# Substitutions in a minibinder against a *Variovorax* RES domain protein

The starting design was a 72-residue minibinder that lay against a mostly helical face of its target, a RES domain-containing protein from an unclassified *Variovorax*.

Target sequence: MTLRLFHGTTEQFDSFDTSCMLGAHFGTAAAAAARLHDIAGGEGEVREYEITFQNALEIVDLGTWGFPSVLRELRSKGVLSAAQVDAAYEANNRSDMAGWAFIKDALQAAGYDALRYSNLVEDPGSESFIVLEAEQIGPCDDDEPRPATCRP

Starting design: GLRLRPVDVGDDRRYYRYDDDRVYIMFDEDGIYVARRDDDDDDEYYFFYYNYDTGRLHRFRMSLEDFLREFQ

Predicted structure:
């Protein structure tokens, strides 16, 4: 599945690195603009990207998107068992990257490569998507579909 | 074990405050999340997760503000 959605960024050079987070968030232009207002005082820009995924898990809008909130939601959805939540924390004690990698591996083992949620704050009622890996993000600047990984 | 009593610390969730804001506890279905103030630094908190299934205690880092927001 391929969608054209928006992401707000304060960086001058777009290079997505999702290794220390759940993934990159994409939504409506209004949602992206609201997020920039909240985190950067309106600095930055909203850009349109082409995201690609096969199967998105429906979740609630977690707000902070921190490691505990993600684990609790995935436990609630049956993606993680109680023992897997424990193992995720064990991995996180080694590094943030190891903790998030554990979560992404569990999502992929359950058949999901993206997440979807209805916004509660940043454009209420609109849908946003999280893609787990940078390779799922293509350039959408007007006319050239390119892989998200076009910059070393 | 330690007996815990509720004191109101949030809007829609019960965070149990113990020992005059030294400890915040949130009960989850599978375990317990704890924020404990440092004995020597009033501005520093340590954060723990205890899993009932494995019996393991894990430390993790965050701010108290994020902890209270994340579990409200």
């Amino acid at each position: 599945m391929t969608l054209r959605l928006f992401h707000g960024t304060t960086e001058q050079f777009d290079s997505f690195d999702t290794s220390c987070m759940l993934g990159a968030h994409f939504g409506t232009a209004a949602a992206a603009a609201a997020r920039l207002h909240d985190i950067a005082g309106g600095e930055g820009e909203v850009r349109e990207y082409e995201i690609t995924f096969q199967n998105a898990l429906e979740i609630v809008d977690l707000g902070t998107w921190g490691f505990p909130s993600v684990l609790r939601e995935l436990r609630s959805k049956g993606v993680l068992s109680a023992a897997q939540v424990d193992a995720a924390y064990e991995a996180n004690n080694r590094s943030d990257m190891a903790g998030w990698a554990f979560i992404k591996d569990a999502l992929q083992a359950a058949g999901y490569d993206a997440l979807r949620y209805s916004n509660l704050v940043e454009d209420p009622g609109s849908e946003s998507f999280i893609v787990l890996e940078a390779e799922q993000i293509g350039p959408c600047d007007d006319d050239e579909p390119r892989p998200a990984t076009c910059r070393p | 074990g330690l007996r815990l009593r509720p004191v109101d610390v949030g809007d829609d969730r019960r965070y149990y405050r113990y020992d005059d804001d030294r400890v915040y506890i949130m009960f989850d279905e599978d375990g317990i999340y704890v924020a404990r103030r440092d004995d020597d630094d009033d501005d520093e908190y340590y954060f723990f997760y205890y899993n009932y299934d494995t019996g393991r205690l894990h430390r993790f880092r965050m701010s108290l503000e994020d902890f209270l927001r994340e579990f409200q």

The binder's strands and loops placed Tyr33, Tyr49, His58 and Phe60 around target Tyr89, and Asn51, Thr54, Arg56 and His58 around target Asp86. Glu70, on the binder's helix, hydrogen-bonded to target Thr64, Gly66 and Ser69, while the loop residues Asp28 and Asp30 formed salt bridges with target Arg72 and Arg75, respectively. All structures and binding effects described here came from computation, not measurement.

## Y49G/E70W/F71M

In the starting design, binder Tyr49 rested against target Val85 and Tyr89, Glu70 bonded to the target's Thr64 to Ser69 stretch, and Phe71 lay on target Arg72. In the model, Y49G/E70W/F71M appeared to impair binding. The mutant could not be placed reliably on the target. Losing a strand's aromatic ring or the helix's carboxylate could each have contributed.

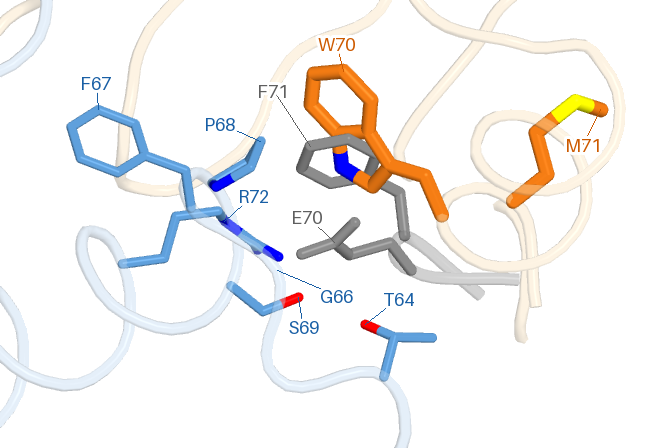
E70W and F71M laid onto the earlier pose near target Thr64, Ser69 and Arg72, with old side chains gray, new ones orange and target residues blue. Throughout, dashed lines are the polar contacts of just the one model drawn; the discussion ignores those that don't recur across predictions.

## Y49F/N51H/H58R

Alongside Tyr49 in the binder's sheet, Asn51 hydrogen-bonded to the backbone of target Ala82, and His58 to target Asp86 and Asn93. Y49F/N51H/H58R left the design a weaker predicted binder, with no dependable pose. The larger side chains at 51 and 58 may have disturbed closely spaced hydrogen bonds, although no single substitution could be blamed.

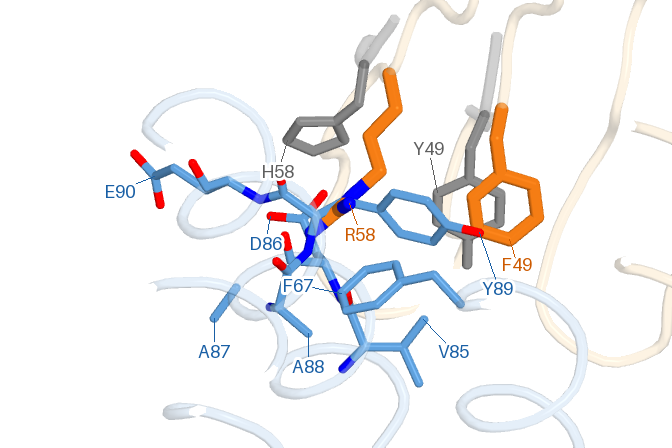
H58R and Y49F laid onto the earlier pose near target Val85, Asp86, Tyr89 and Glu90.

## E70H

Binder Glu70 hydrogen-bonded to target Thr64 and Ser69 and to the backbone of Gly66 and Ser69. E70H alone was expected to weaken binding, and its contacts could not be resolved. A carboxylate can accept several hydrogen bonds from hydroxyls and backbone amides at once, an arrangement that histidine probably could not reproduce.

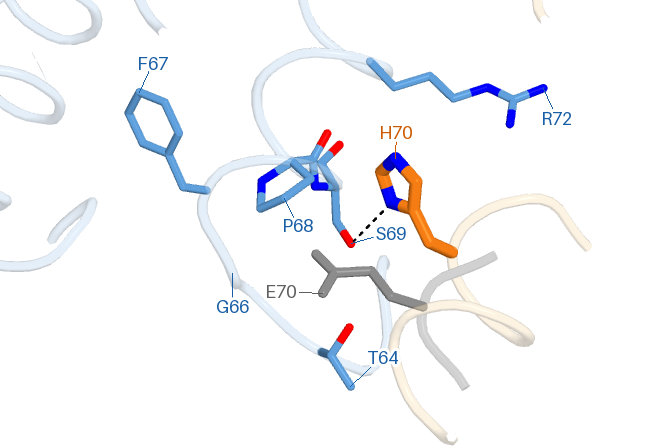
E70H beside target Thr64, Gly66, Pro68 and Ser69.

## D28E

Asp28, in a binder loop, formed a salt bridge with target Arg72. When the binder took on D28E, the result was a large predicted improvement in binding, and this mutant became the current lead.

Glu28 kept the charge and added a methylene group, yet held no steady target contact. Binder Asp30 moved from target Arg75 and Ala82 to Arg72, Asn51 gained a hydrogen bond to target Asp86, Asp53 met target Ala82, and Tyr33 lost its hydrogen bond to target Tyr89. The interface may have settled more favorably overall, but contacts at position 28 did not explain the gain.

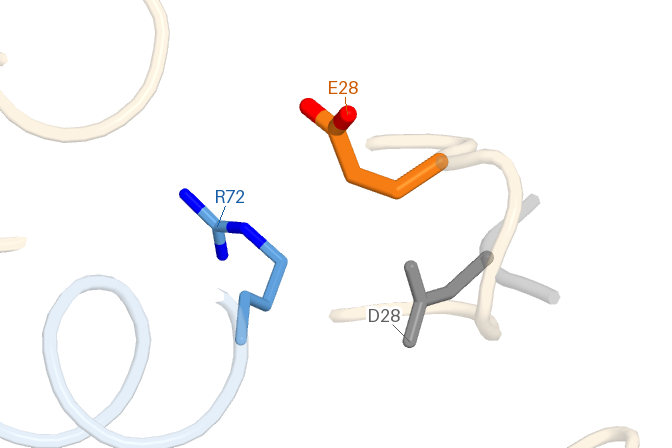
D28E with target Arg72.

## R13D/H58R/E70H

In the current lead, loop residue Arg13 sat near the like charge of target Arg72, His58 touched target Asp86, Tyr89 and Glu90, and Glu70 bonded to target Thr64 and Ser69. For R13D/H58R/E70H, the predicted outcome was a large loss of affinity. No clear binding mode emerged. Any relief of repulsion at 13 was presumably outweighed by the other changes, of which E70H had already been unfavorable alone.

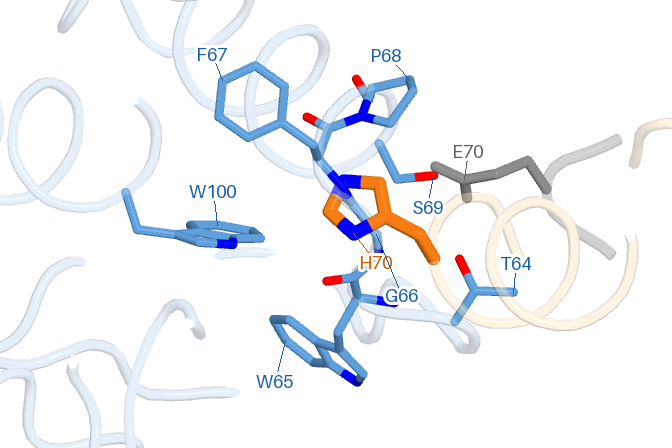
E70H laid onto the earlier pose near target Thr64, Gly66, Pro68 and Ser69.

## T54K

Thr54, in a binder loop, nestled against target Ala82 and Asp86 and hydrogen-bonded to the latter. T54K appeared to impair modelled binding severely, leaving the binder's position uncertain. Although lysine complements aspartate in charge, its long chain probably could not replace a short hydroxyl-bearing side chain at such close range.

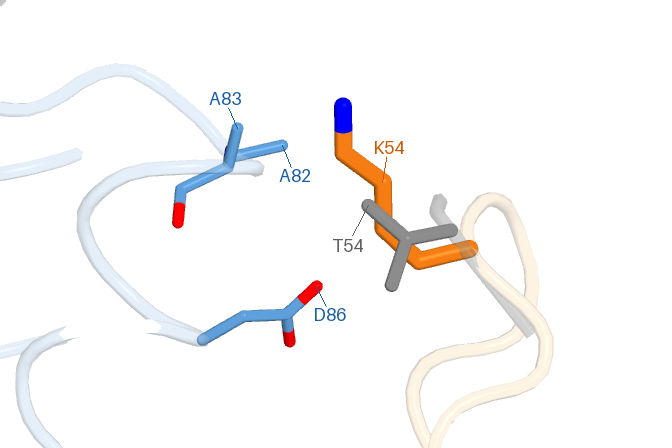
T54K laid onto the earlier pose near target Ala82, Ala83 and Asp86.

## F71L

Phe71, on the binder's helix, only grazed target Arg72 in the current lead. F71L left the design a weaker binder in the prediction. Leu71 brushed target Pro68 and Arg72, and such marginal contacts offered no clear reason for the loss.

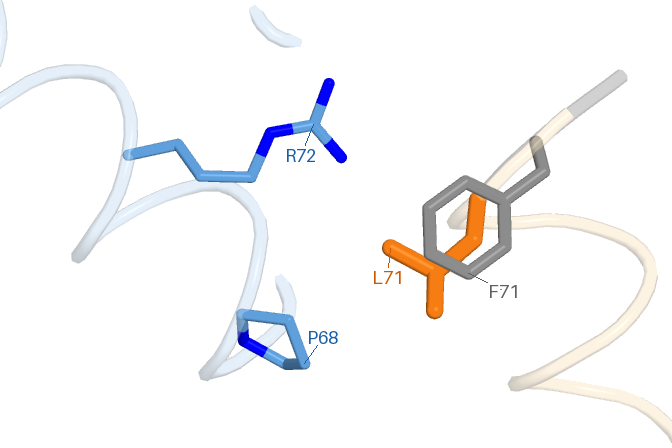
F71L beside target Pro68 and Arg72.

## E70W

Binder Glu70 lay against target Pro68 and Ser69 and hydrogen-bonded to Thr64 and Ser69. E70W was expected to weaken binding greatly. Trp70 covered target Pro68, Ser69 and Arg72 and still bonded to Ser69, but the bonds to Thr64 and the Ser69 backbone were gone. As with histidine, a ring seemed a poor substitute for the carboxylate.

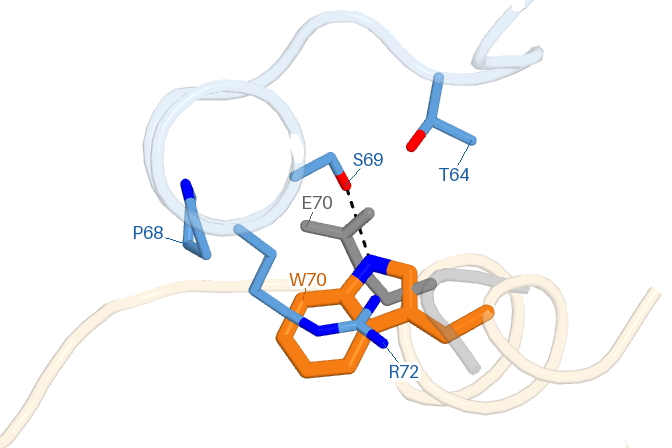
E70W near target Thr64, Pro68, Ser69 and Arg72, with the old binder laid onto the new pose.

## F60W

The binder's loop residue Phe60 sat against target Pro68 and Tyr89. When the binder took on F60W, the result was a large computed loss of binding. Trp60 kept both partners, while binder Phe47 reached Pro68 and Asp53 paired with target Arg75. However, binder Arg61 lost its hydrogen bonds to target Asn92 and Asn93, suggesting that the bulkier indole had displaced the loop.

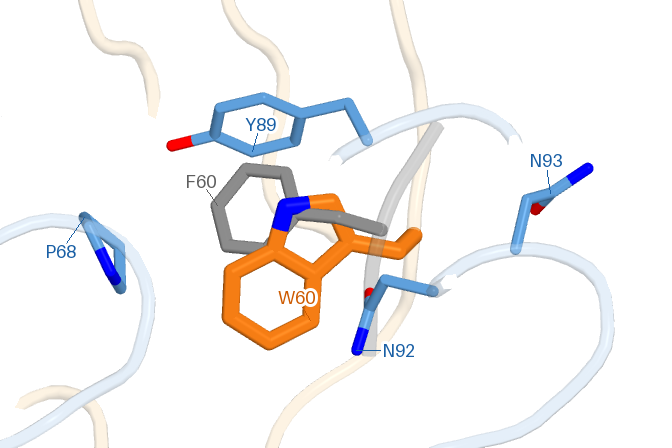
F60W among target Pro68, Tyr89, Asn92 and Asn93.

## D11P

Asp11 lay in a binder loop and had no lasting contact with the target. For D11P, the predicted outcome was a gain of affinity, and it joined D28E in the current lead. Pro11 also stayed off the target, and binder Arg56 lost its salt bridge with target Glu90, so the contacts did not account for the gain. Proline restricts the backbone and may have stiffened the loop.

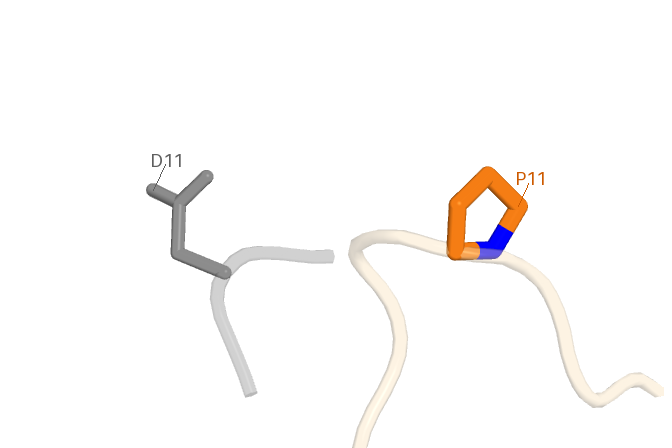
D11P with the old binder laid onto the new pose and no target residue near enough to draw.

## F71L on the D11P/D28E lead

Binder Phe71 now made glancing contact with target Pro68 and Arg72. F71L again appeared to impair binding in the model. Leu71 touched the same residues lightly, but binder Glu70 no longer packed against target Ser69, and Arg61 traded hydrogen bonds to the backbone of target Asn92 and Asn93 for a salt bridge with Asp96. Both results suggested an indirect role for phenylalanine, perhaps in seating the helix.

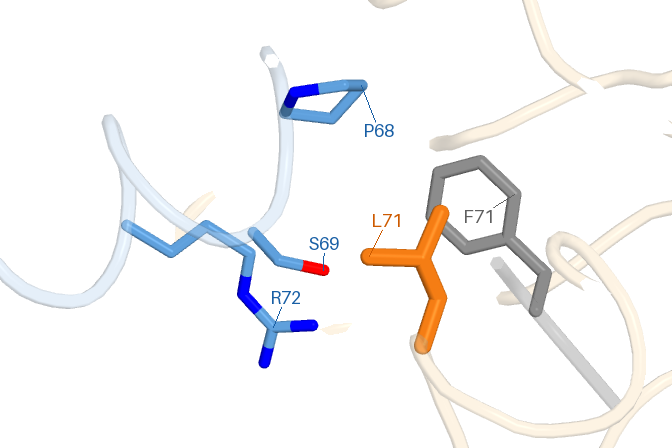
F71L beside target Pro68, Ser69 and Arg72.

## N51T/R56K/R59E

In the binder's sheet, Asn51 bonded to target Ala82 and Asp86, Arg56 leaned on Asp86, and Arg59 skimmed target Tyr89 and Asn93. N51T/R56K/R59E left the design a far weaker predicted binder, without a well-defined pose. Threonine may have lacked asparagine's reach, and added negative charge may have been unwelcome near target Asp86 and Glu90, but these effects could not be separated.

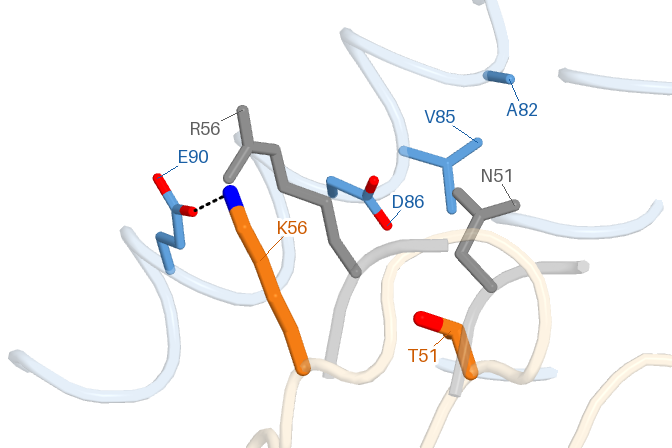
N51T and R56K near target Ala82, Val85, Asp86 and Glu90.

## R61E

Arg61, in a binder loop, hydrogen-bonded with target Asn92 and Asn93 and lay along Asn92, Ser95 and Asp96. R61E was expected to leave binding about as it was, and it was not kept. Glu61 made no stable target contact, while other shifts included the return of the bridge between binder Arg56 and target Glu90. The arginine's contacts were apparently dispensable or readily offset.

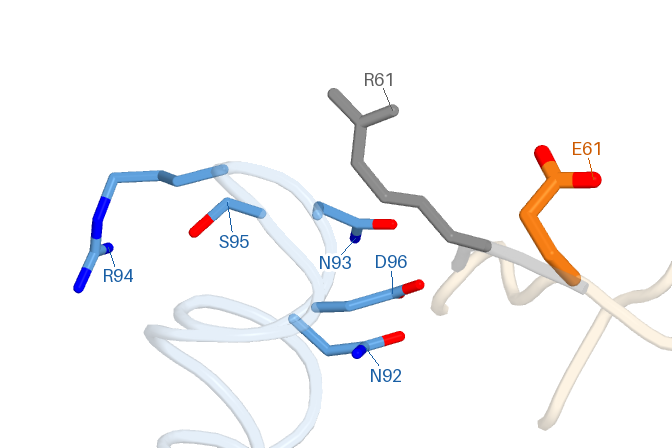
R61E near target Asn92, Asn93, Ser95 and Asp96.

## R61L

The current lead thus retained Arg61 against the target's Asn92 to Asp96 segment. When the binder took on R61L, the result was a predicted loss of binding. Leu61 kept a backbone hydrogen bond to target Asn92 and touched Asn92 and Ser95, and binder Arg56 again paired with target Glu90. A hydrophobic side chain probably suited these polar surroundings less well than either charged one.

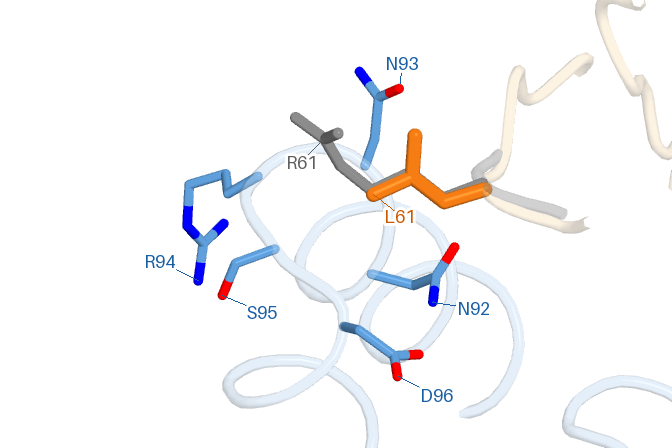
R61L near target Asn92, Asn93, Ser95 and Asp96.

## D30Q/N51V/R61L

Binder Asp30 rested on target Arg72, Asn51 bonded to target Ala82 and Asp86, and Arg61 to target Asn92 and Asn93. For D30Q/N51V/R61L, the predicted outcome was a large loss of affinity, and no trustworthy pose was obtained. R61L had been unfavorable alone, and valine's inability to form side-chain hydrogen bonds may have added to the cost.

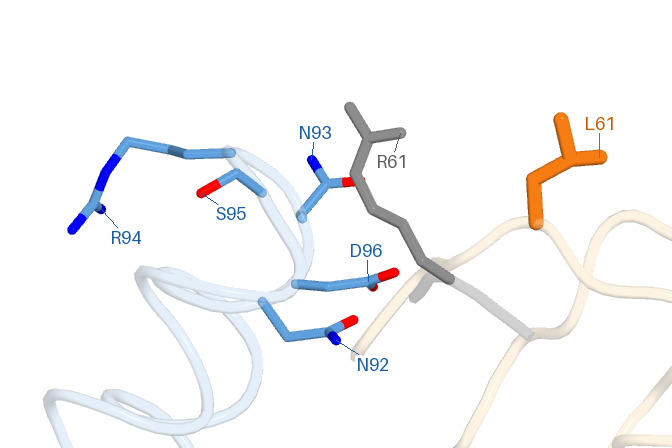
R61L laid onto the earlier pose near target Asn92, Asn93, Ser95 and Asp96.

## R61S

R61S put a small polar residue in place of the binder arginine that reached target Asn92, Asn93, Ser95 and Asp96. It appeared to have essentially no effect on modelled binding and was not carried forward. Ser61 did not hold on to the target, but binder Arg56 regained target Glu90 and the Arg59 backbone bonded to target Asn93. Like glutamate, serine suggested that a polar residue sufficed here.

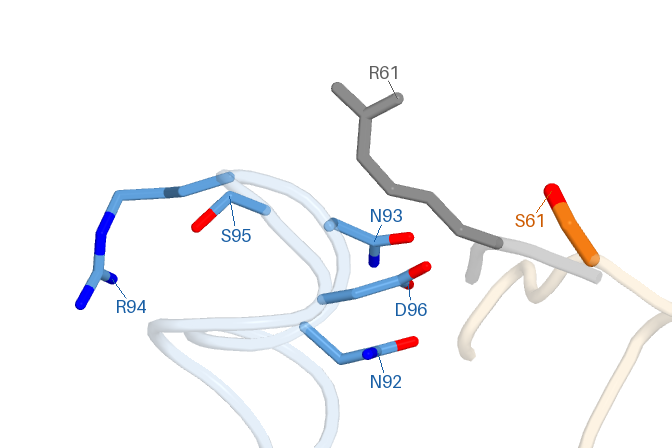
R61S near target Asn92, Asn93, Ser95 and Asp96.

## D30F/R61N/D66Q

Binder Asp30 touched target Arg72 and Arg61 lay along the target's Asn92 segment, whereas helix residue Asp66 had no regular partner on the target. D30F/R61N/D66Q left the design a stronger predicted binder, and this mutant became the current lead.

Phe30 lay against target Arg75 and Ser76, while Asn61 and Gln66 made no persistent contact. Binder Arg56 recovered its bridge to target Glu90, and Glu70 drew away from target Pro68. An aromatic ring can pack favorably along an arginine, making Phe30 a plausible contributor, but none of the three substitutions was tested alone.

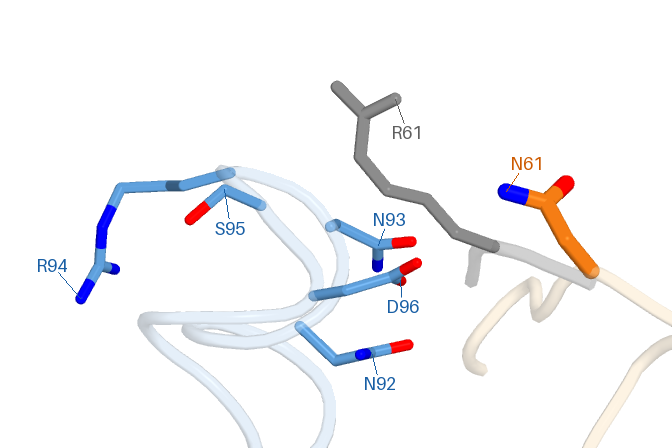
R61N near target Asn92, Asn93, Ser95 and Asp96.

## D11P/D28E/D30F/R61N/D66Q

The best design overall carried these five substitutions and was predicted to bind far better than the starting design.

Final design: GLRLRPVDVGPDRRYYRYDDDRVYIMFEEFGIYVARRDDDDDDEYYFFYYNYDTGRLHRFNMSLEQFLREFQ

Its modelled interface was well defined. Binder Glu28 now formed a salt bridge with target Arg72, Asp53 paired with target Arg75, and Tyr33 and Met62 joined Phe60 against target Pro68.

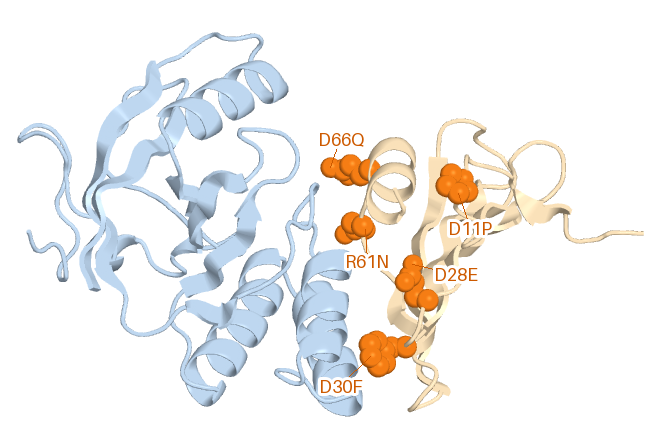
The whole final complex, with the target pale blue, the binder pale orange and side chains that differ from the start as orange spheres.

## What the target wants from a binder

The predictions favored a carboxylate at binder position 70 to bond with target Thr64 and Ser69, and the polar side chains of Asn51, Thr54 and His58 around target Asp86, with Arg56 reaching target Glu90. The best design also kept aromatic Tyr49 and Phe60 against target Tyr89. Single substitutions supported the choices at 54, 60 and 70, whereas 49, 51, 56 and 58 were changed only in combinations.

Near target Arg72 and Arg75, the predictions preferred glutamate to aspartate at binder position 28 and accommodated phenylalanine at 30. They also favored proline at 11 and phenylalanine at 71, despite little or no target contact, and accepted polar residues of any charge at 61. They argued against histidine or tryptophan at 70, lysine at 54, a larger ring at 60, and leucine at 61 or 71.